Engineer: The target is the excreted virulence factor EspC (Type VII ESX diderm), from Microbacteriaceae.

Target sequence: MTDVLADRCEQLRQTVLELTQAVIESLGAPAKLSRVVPMISQIRSVVYLGADGIDDPAYIAWVRGAAANLDRMEEAALAGDAKATHAAFADQQSGVALLGTACAGKPGW

Starting nanobody, numbered sequentially along the chain: EVKLVESGGGLVQPGGSLRLSCAASGSLTRAFAMGWYRQTPGKQRDLVADIFRDGTAKYGDSVKGRFTISRDNTKNTVYLQMNSLKPEDTAVYYCYGMTIVGREYWGQGTQVTVSS

Predicted complex (target, then binder):
């Protein structure tokens, strides 16, 4: 049985977990922002796969808005701005919260 | 459905010990963090202890050295061992969990009372 959404959720799981850790830790230790940029690159590669074969509305919305959200987060991280990085990360309309909705119930999510 | 269920609270003498348990379900099986906050009437919830995915624990200053947080991954349960309890530890203790995307869930709370 092929479940394209489950495959995307598995591809994203570890990187999203590590991104969450780096962003939260950066609020007290801005040096942790250096880990955010490579993780954004990994997530972009999944965004580029698109939503073909996926009909979950949250995942589709994520794919539509993720590029702009990831650009904003990367710009803030490169500027050393942990609060702005966190704000982009926490955006409910384009950030990883959409993946939390889309992947709810999948292993590790 | 994600649920957090606390147990183990109660009344204990100063100097005594209690062990709190919190069982979690759903998206919290590989949570970014799980832990405990406490609240006295009229005050905000204060961090007691967090345990992160990598096993790292953080403690509030007032409980450091007296409380130990641990996690049993096979039971999806987090434990708080509270030793050398003081009247100032009297509070409602809330289990807390954060998903891999930073979403927070809270339990209903369990009362801990430290009194002679």
């Amino acid at each position: 049985m092929t479940d394209v959404l489950a495959d995307r959720c598995e591809q994203l799981r570890q990187t999203v977990l590590e991104l969450t850790q780096a962003v939260i830790e950066s609020l007290g230790a801005p040096a942790k922002l250096s880990r955010v940029v490579p993780m954004i690159s990994q997530i972009r590669s999944v965004v580029y796969l698109g939503a073909d074969g996926i009909d979950d509305p949250a995942y589709i919305a994520w794919v539509r808005g993720a590029a702009a959200n990831l650009d904003r987060m990367e710009e803030a991280a490169l500027a050393g701005d942990a609060k702005a990085t966190h704000a982009a990360f926490a955006d409910q309309q384009s950030g990883v919260a959409l993946l939390g909705t889309a992947c709810a119930g999948k292993p590790g999510w | 459905e994600v649920k957090l269920v606390e147990s183990g609270g109660g009344l204990v003498q100063p100097g005594g010990s209690l062990r709190l348990s919190c069982a979690a379900s759903g998206s919290l099986t590989r949570a970014f963090a799980m832990g405990w906050y406490r609240q006295t009437p009229g005050k905000q919830r204060d961090l007691v202890a967090d345990i992160f995915r990598d096993g790292t624990a953080k403690y509030g200053d007032s409980v450091k050295g007296r409380f130990t947080i641990s996690r049993d991954n096979t039971k999806n349960t987090v434990y708080l061992q509270m030793n050398s309890l003081k009247p100032e530890d009297t509070a409602v203790y809330y289990c807390y969990g954060m998903t891999i995307v930073g979403r927070e869930y809270w339990g209903q709370g369990t009362q801990v009372t430290v009194s002679s």

Analyst: Every structure and outcome here reflects a computed prediction of the interface rather than a laboratory measurement.

Engineer: What do R53V, T56S and K58R do in the binder's CDR2?

Analyst: They give a predicted gain and become the running best. Val53 only grazes the target's Leu17, where arginine lay against it, and Arg58 brushes Ile24. Ser56 gains a hydrogen bond to the target's Gln21, and the binder's Phe52 settles against that glutamine too.

In CDR1, Arg30 no longer sits near the target's Arg13, which may relieve charge repulsion. Ser27 loses its hydrogen bond to the target's Trp109 backbone, and Phe32 leaves Ile24. No single swap can take the credit.

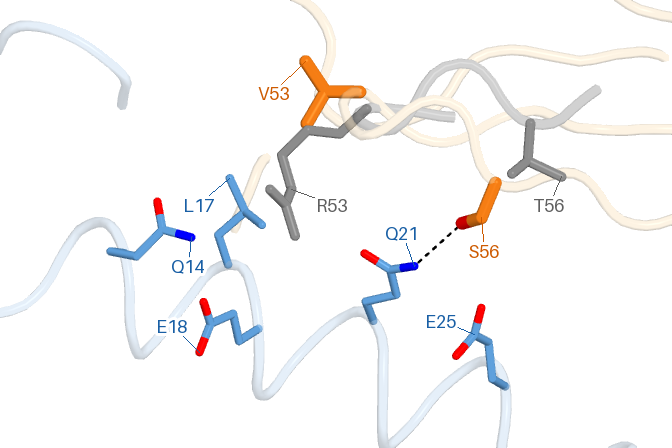
R53V and T56S near the target's Leu17, Gln21 and Glu25, with old side chains gray, new ones orange and target residues blue. Here and below, any dashes link polar atoms that lie close in one sampled model; the description keeps to bonds found in a majority of the models.

Engineer: How about S56Y with V101N in CDR3?

Analyst: A large predicted loss, with no reliable placement on the target. Ser56 bonded to the target's Gln21, while Val101 nestled against Val96, Gly100 and Trp109. Polar asparagine may suit that nonpolar patch poorly, or tyrosine may be too bulky at 56.

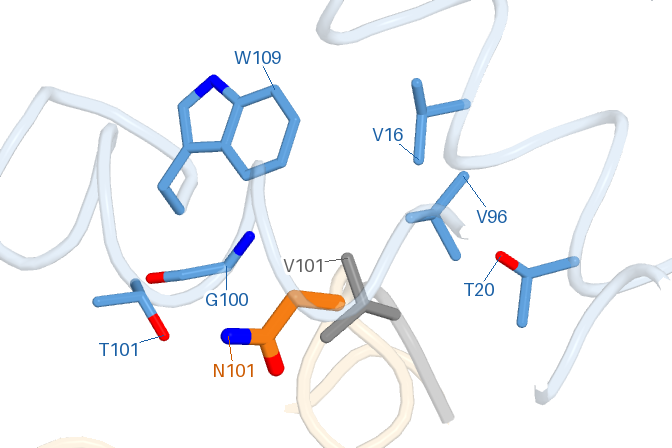
V101N laid onto the earlier design's pose, near the target's Val96, Gly100 and Trp109.

Engineer: And F52I, D54A and I100L?

Analyst: The predicted loss is large, and the pose becomes uncertain. The binder's Phe52 rested against the target's Gln21, and Asp54 made a hydrogen bond to it that alanine's side chain cannot make. The binder's Ile100 fitted among Arg13, Val16, Leu17 and Trp109. Leucine is similarly hydrophobic but branches differently, so shape could matter too.

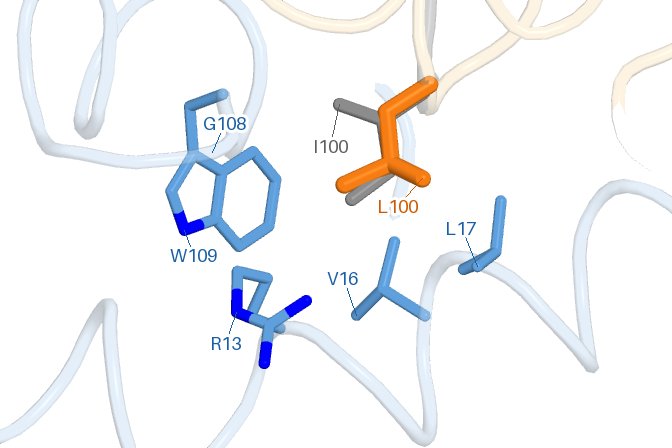
I100L beside the target's Arg13, Val16, Leu17 and Trp109.

Engineer: What does R58Y do alone?

Analyst: It brings a large predicted loss, with no dependable pose. Arg58 only brushed the target's Ile24, so its contacts don't explain the drop.

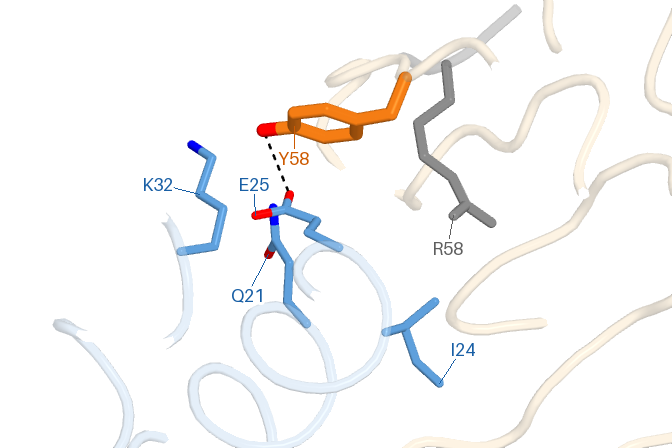
R58Y near the target's Gln21, Ile24 and Glu25.

Engineer: What about T29F and A33L in CDR1, plus V101P?

Analyst: That is a predicted loss, and the binder sits differently. Position 29 has no lasting contact before or after, and Leu33 adds a faint touch on the target's Thr20. Pro101 keeps Trp109 and reaches Val16, but gives up valine's contacts with Val96 and Gly100. Proline's constrained backbone may redirect CDR3, though this round doesn't isolate it.

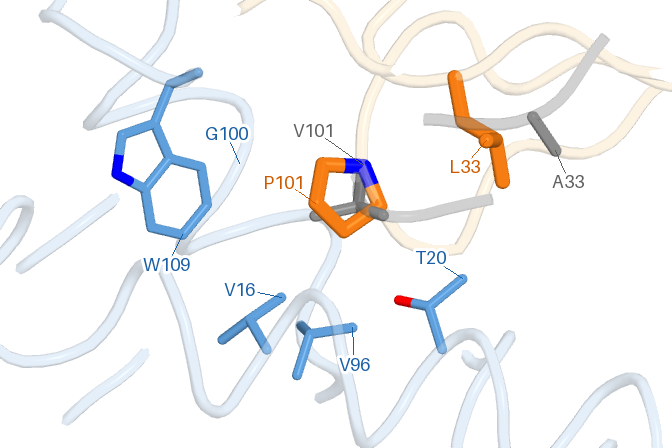
V101P and A33L, with the target's Val16, Thr20, Val96, Gly100 and Trp109.

Engineer: How do F52I, D54T and S56V fare?

Analyst: They produce a large predicted loss and leave the placement unresolved. All the original residues met the target's Gln21, Phe52 through its ring and the others through hydrogen bonds. Changing them together may take too much support from that side of the interface.

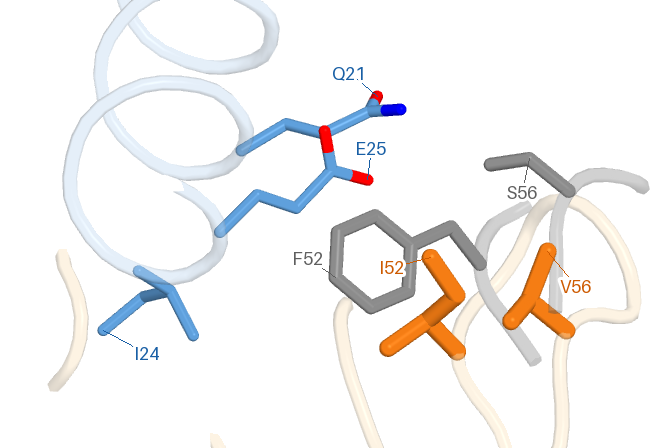
F52I and S56V beside the target's Gln21, Ile24 and Glu25.

Engineer: Suppose we pair F52W with G102P in CDR3?

Analyst: The result is a large predicted loss, without a trustworthy pose. Tryptophan is bigger than the ring that lay against the target's Gln21. Gly102 only skimmed Thr20, but glycine allows backbone bends that proline forbids. Crowding and a distorted loop are both plausible.

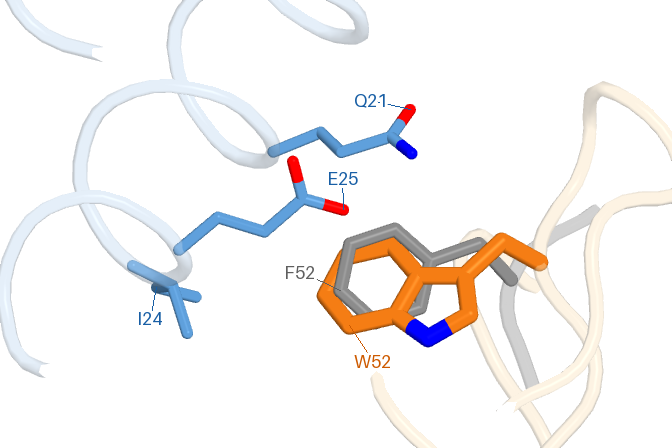
F52W near the target's Gln21, Ile24 and Glu25.

Engineer: And S56T, I100P and V101R?

Analyst: This round shows a large predicted loss, with no clear docking position. Threonine keeps a hydroxyl at 56, but the CDR3 changes are drastic. Ile100's backbone formed a hydrogen bond with the target's Thr20, and proline both restricts the backbone and lacks an amide hydrogen. Arginine puts a charge where Val101 met a nonpolar patch. Either could disrupt the fit.

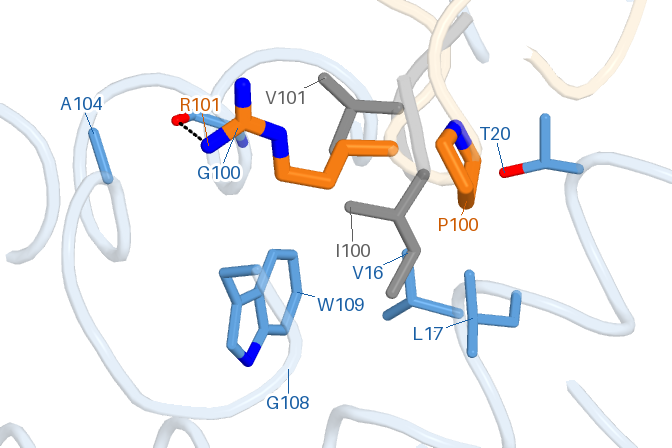
I100P and V101R near the target's Val16, Leu17, Thr20 and Trp109.

Engineer: What happens with just G102R?

Analyst: That swap alone causes a large predicted loss, and no convincing pose emerges. Gly102 had only a light contact with the target's Thr20, so its value may lie in its small size or flexibility. A long, charged side chain may not fit here.

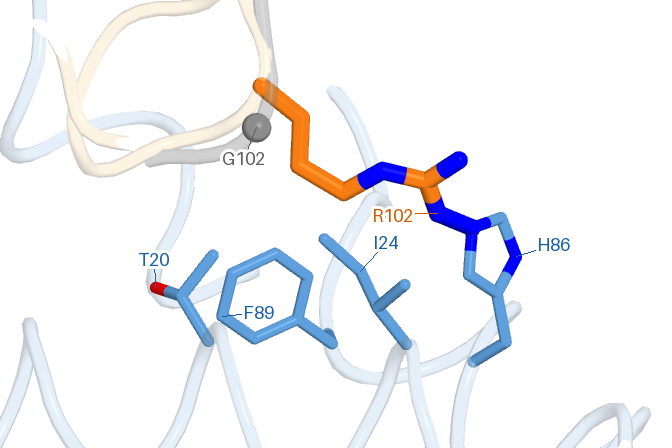
G102R near the target's Thr20, Ile24, His86 and Phe89.

Engineer: And R58M by itself?

Analyst: A large predicted loss follows, with the binder's position in doubt. Methionine could in principle preserve Arg58's light touch on the target's Ile24. Like tyrosine, it removes a positive charge, but the contacts don't show whether that is the reason.

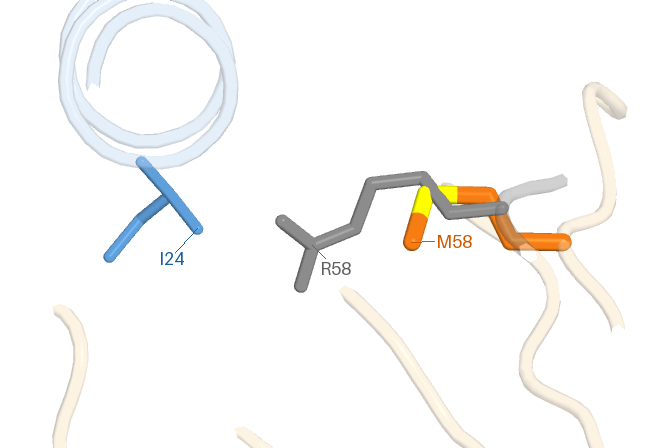
R58M beside the target's Ile24.

Engineer: What do L28R and T29G in CDR1 do with S56V?

Analyst: The prediction is essentially unchanged, so the running best stays. Position 28 remains without a stable contact, and Gly29 just reaches the target's Gly108. Val56 trades serine's hydrogen bond for glancing contacts with Gln21 and Glu25. That bond therefore looks dispensable here, which shifts suspicion for the earlier F52I, D54T and S56V result toward positions 52 and 54.

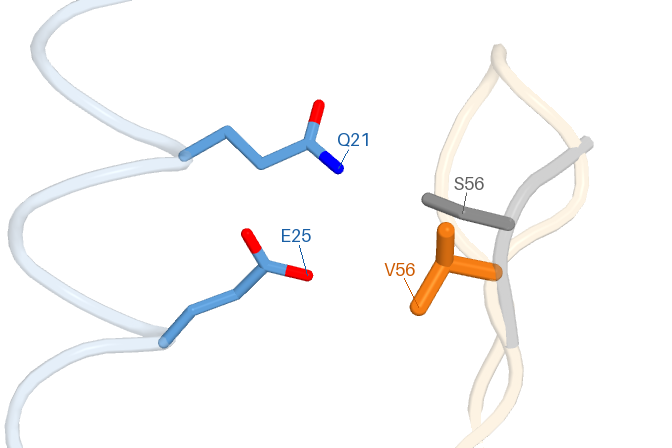
S56V beside the target's Gln21 and Glu25.

Engineer: How about F52Y and V101F?

Analyst: Together they give a large predicted loss and no settled pose. Tyrosine adds a hydroxyl to the ring beside the target's Gln21. Phenylalanine keeps 101 hydrophobic but may be too large for valine's place against Val96, Gly100 and Trp109. Their effects can't be separated.

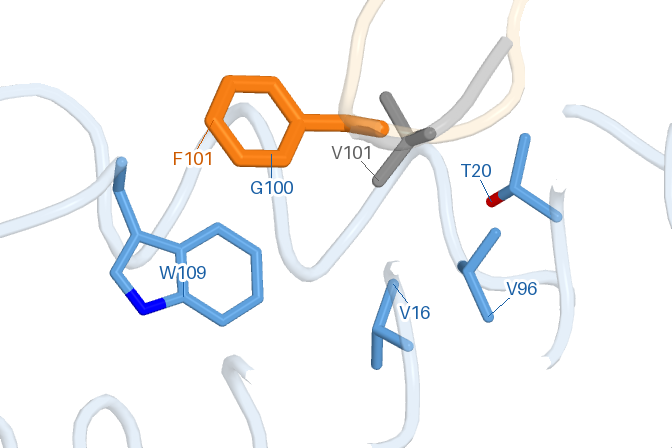
V101F near the target's Val96, Gly100 and Trp109.

Engineer: What comes of F32R, V53M and I100M?

Analyst: The predicted loss is large, and the complex is poorly defined. The binder's Phe32 covered the target's Leu17, Thr20 and Gln21, and arginine brings charge to that stretch. Met53 lengthens a side chain that grazed Leu17. Met100 replaces a compact, branched residue with a flexible one, which may fill the space by Val16 and Trp109 less well.

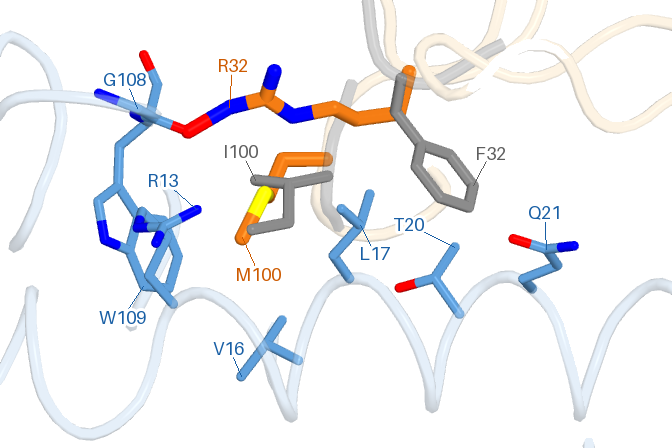
I100M and F32R, with the target's Arg13, Val16, Leu17, Thr20, Gln21 and Trp109.

Engineer: And F32G, D54E and R58H?

Analyst: They lead to a large predicted loss, with no credible placement. Glycine removes the side chain covering the target's Leu17 and Thr20, and glutamate lengthens a hydrogen-bond partner of Gln21. Histidine also displaces Arg58, whose replacement was already costly in single swaps.

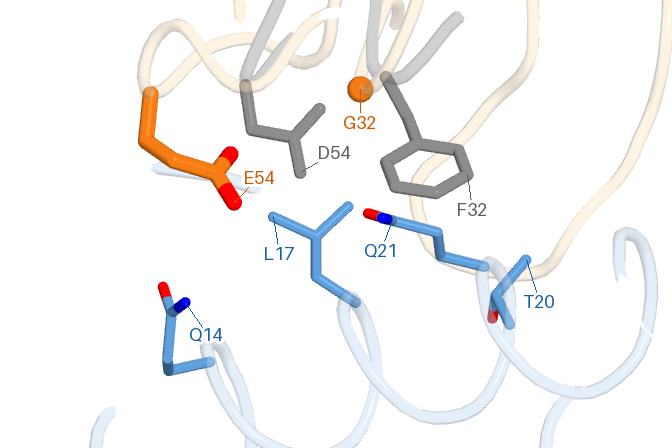
F32G and D54E near the target's Leu17, Thr20 and Gln21.

Engineer: What does F32P do alone?

Analyst: It earns a predicted gain and becomes the running best. Pro32 keeps phenylalanine's contacts with the target's Leu17 and Thr20 while letting go of Gln21. So an aromatic ring isn't required here. Proline may stiffen CDR1 in a useful shape while still offering a nonpolar surface, a combination that neither glycine nor arginine supplies.

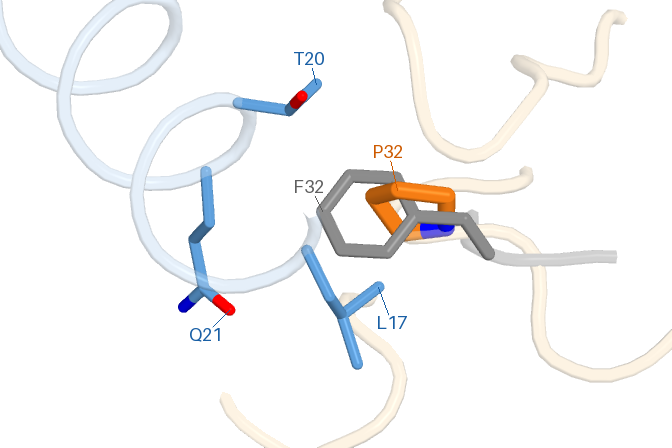
F32P beside the target's Leu17, Thr20 and Gln21.

Engineer: What about I100F with G102L?

Analyst: That pair brings a large predicted loss. Phe100 still meets the target's Val16, Leu17 and Trp109, but loses Arg13 and the backbone hydrogen bond to Thr20. Leu102 presses against Ile24, His86, Phe89 and Ala90, where glycine only skimmed Thr20 and Phe89.

Meanwhile, the binder's Pro32 leaves Thr20, Asp54 loses its bond to Gln21, and Val101 leaves Val96. The extra bulk seems to buy new contacts by prying established ones apart.

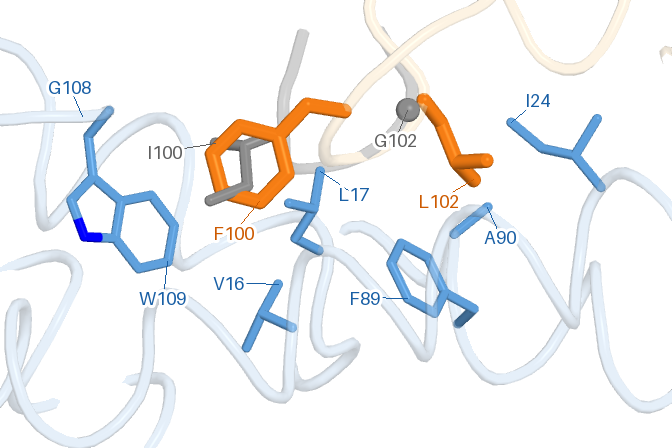
I100F and G102L among the target's Val16, Leu17, Ile24, Phe89, Ala90 and Trp109.

Engineer: And T29V with A33L?

Analyst: A predicted gain makes this the running best. Val29, like threonine, has no persistent target contact, and Leu33 adds a light touch on the target's Ile24. The binder's Ser27 regains its hydrogen bond to the Trp109 backbone, so the benefit may come indirectly, through the shape of CDR1. A33L also appeared in a losing round with T29F and V101P, so its own contribution remains uncertain.

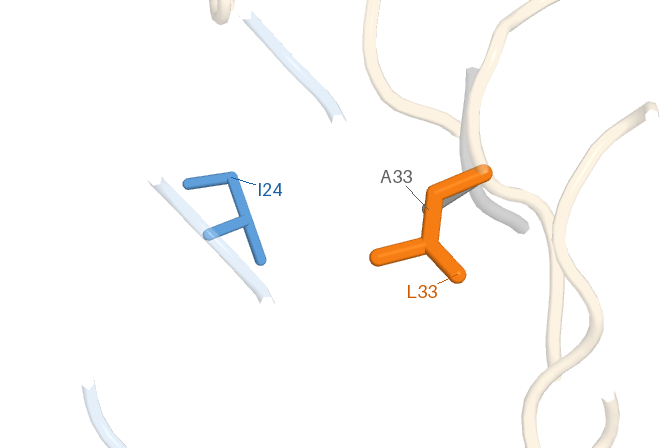
A33L beside the target's Ile24.

Engineer: How do D54S and V101A fare?

Analyst: They yield a predicted loss. Ser54 preserves aspartate's hydrogen bond to the target's Gln21. Ala101 keeps Val96 but no longer reaches Gly100 or Trp109. The contacts point to the smaller side chain at 101 as the likelier cause, though neither swap is isolated.

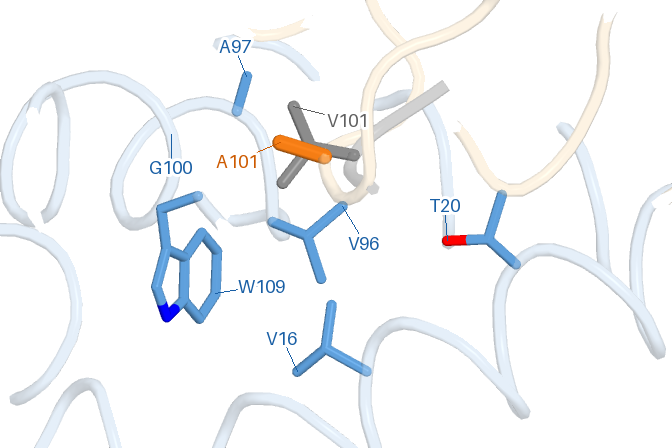
V101A near the target's Val96, Gly100 and Trp109.

Engineer: Which design comes out best overall?

Analyst: The one carrying R53V, T56S, K58R, F32P, T29V and A33L. It shows a large predicted gain over the start, and its interface is modelled with confidence.

Final sequence: EVKLVESGGGLVQPGGSLRLSCAASGSLVRAPLMGWYRQTPGKQRDLVADIFVDGSARYGDSVKGRFTISRDNTKNTVYLQMNSLKPEDTAVYYCYGMTIVGREYWGQGTQVTVSS

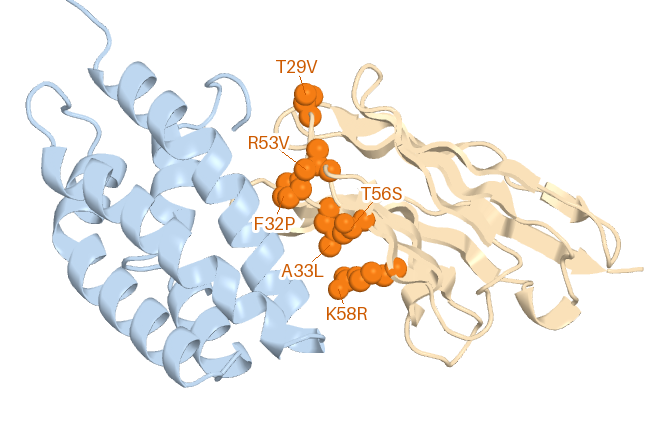
The whole final complex, with the target pale blue, the binder pale orange and side chains that differ from the start as orange spheres.

Engineer: What does this target want from a binder?

Analyst: The predictions favor medium-sized, branched hydrophobic residues in CDR3. The binder's Ile100 fits against the target's Arg13, Val16, Leu17 and Trp109, with a backbone hydrogen bond to Thr20. Val101 covers Val96, Gly100 and Trp109, and Met98 lies against Ile24.

In CDR1, they favor compact Pro32 against the target's Leu17 and Thr20, with Ser27 bonding to the Trp109 backbone. In CDR2, they favor Phe52's ring across Gln21, Ile24 and Glu25, and a short hydrogen-bonding partner for Gln21 at 54. Ser56's bond seems optional.

They argue against bulk or charge at 102 and against replacing Arg58, despite its slight contact. Every variant that changes 52, 100 or 101 also shows a predicted loss, though always alongside other swaps. The safest reading is to preserve those side chains, avoid crowding CDR3, and seek predicted gains in the shape of the neighboring loops.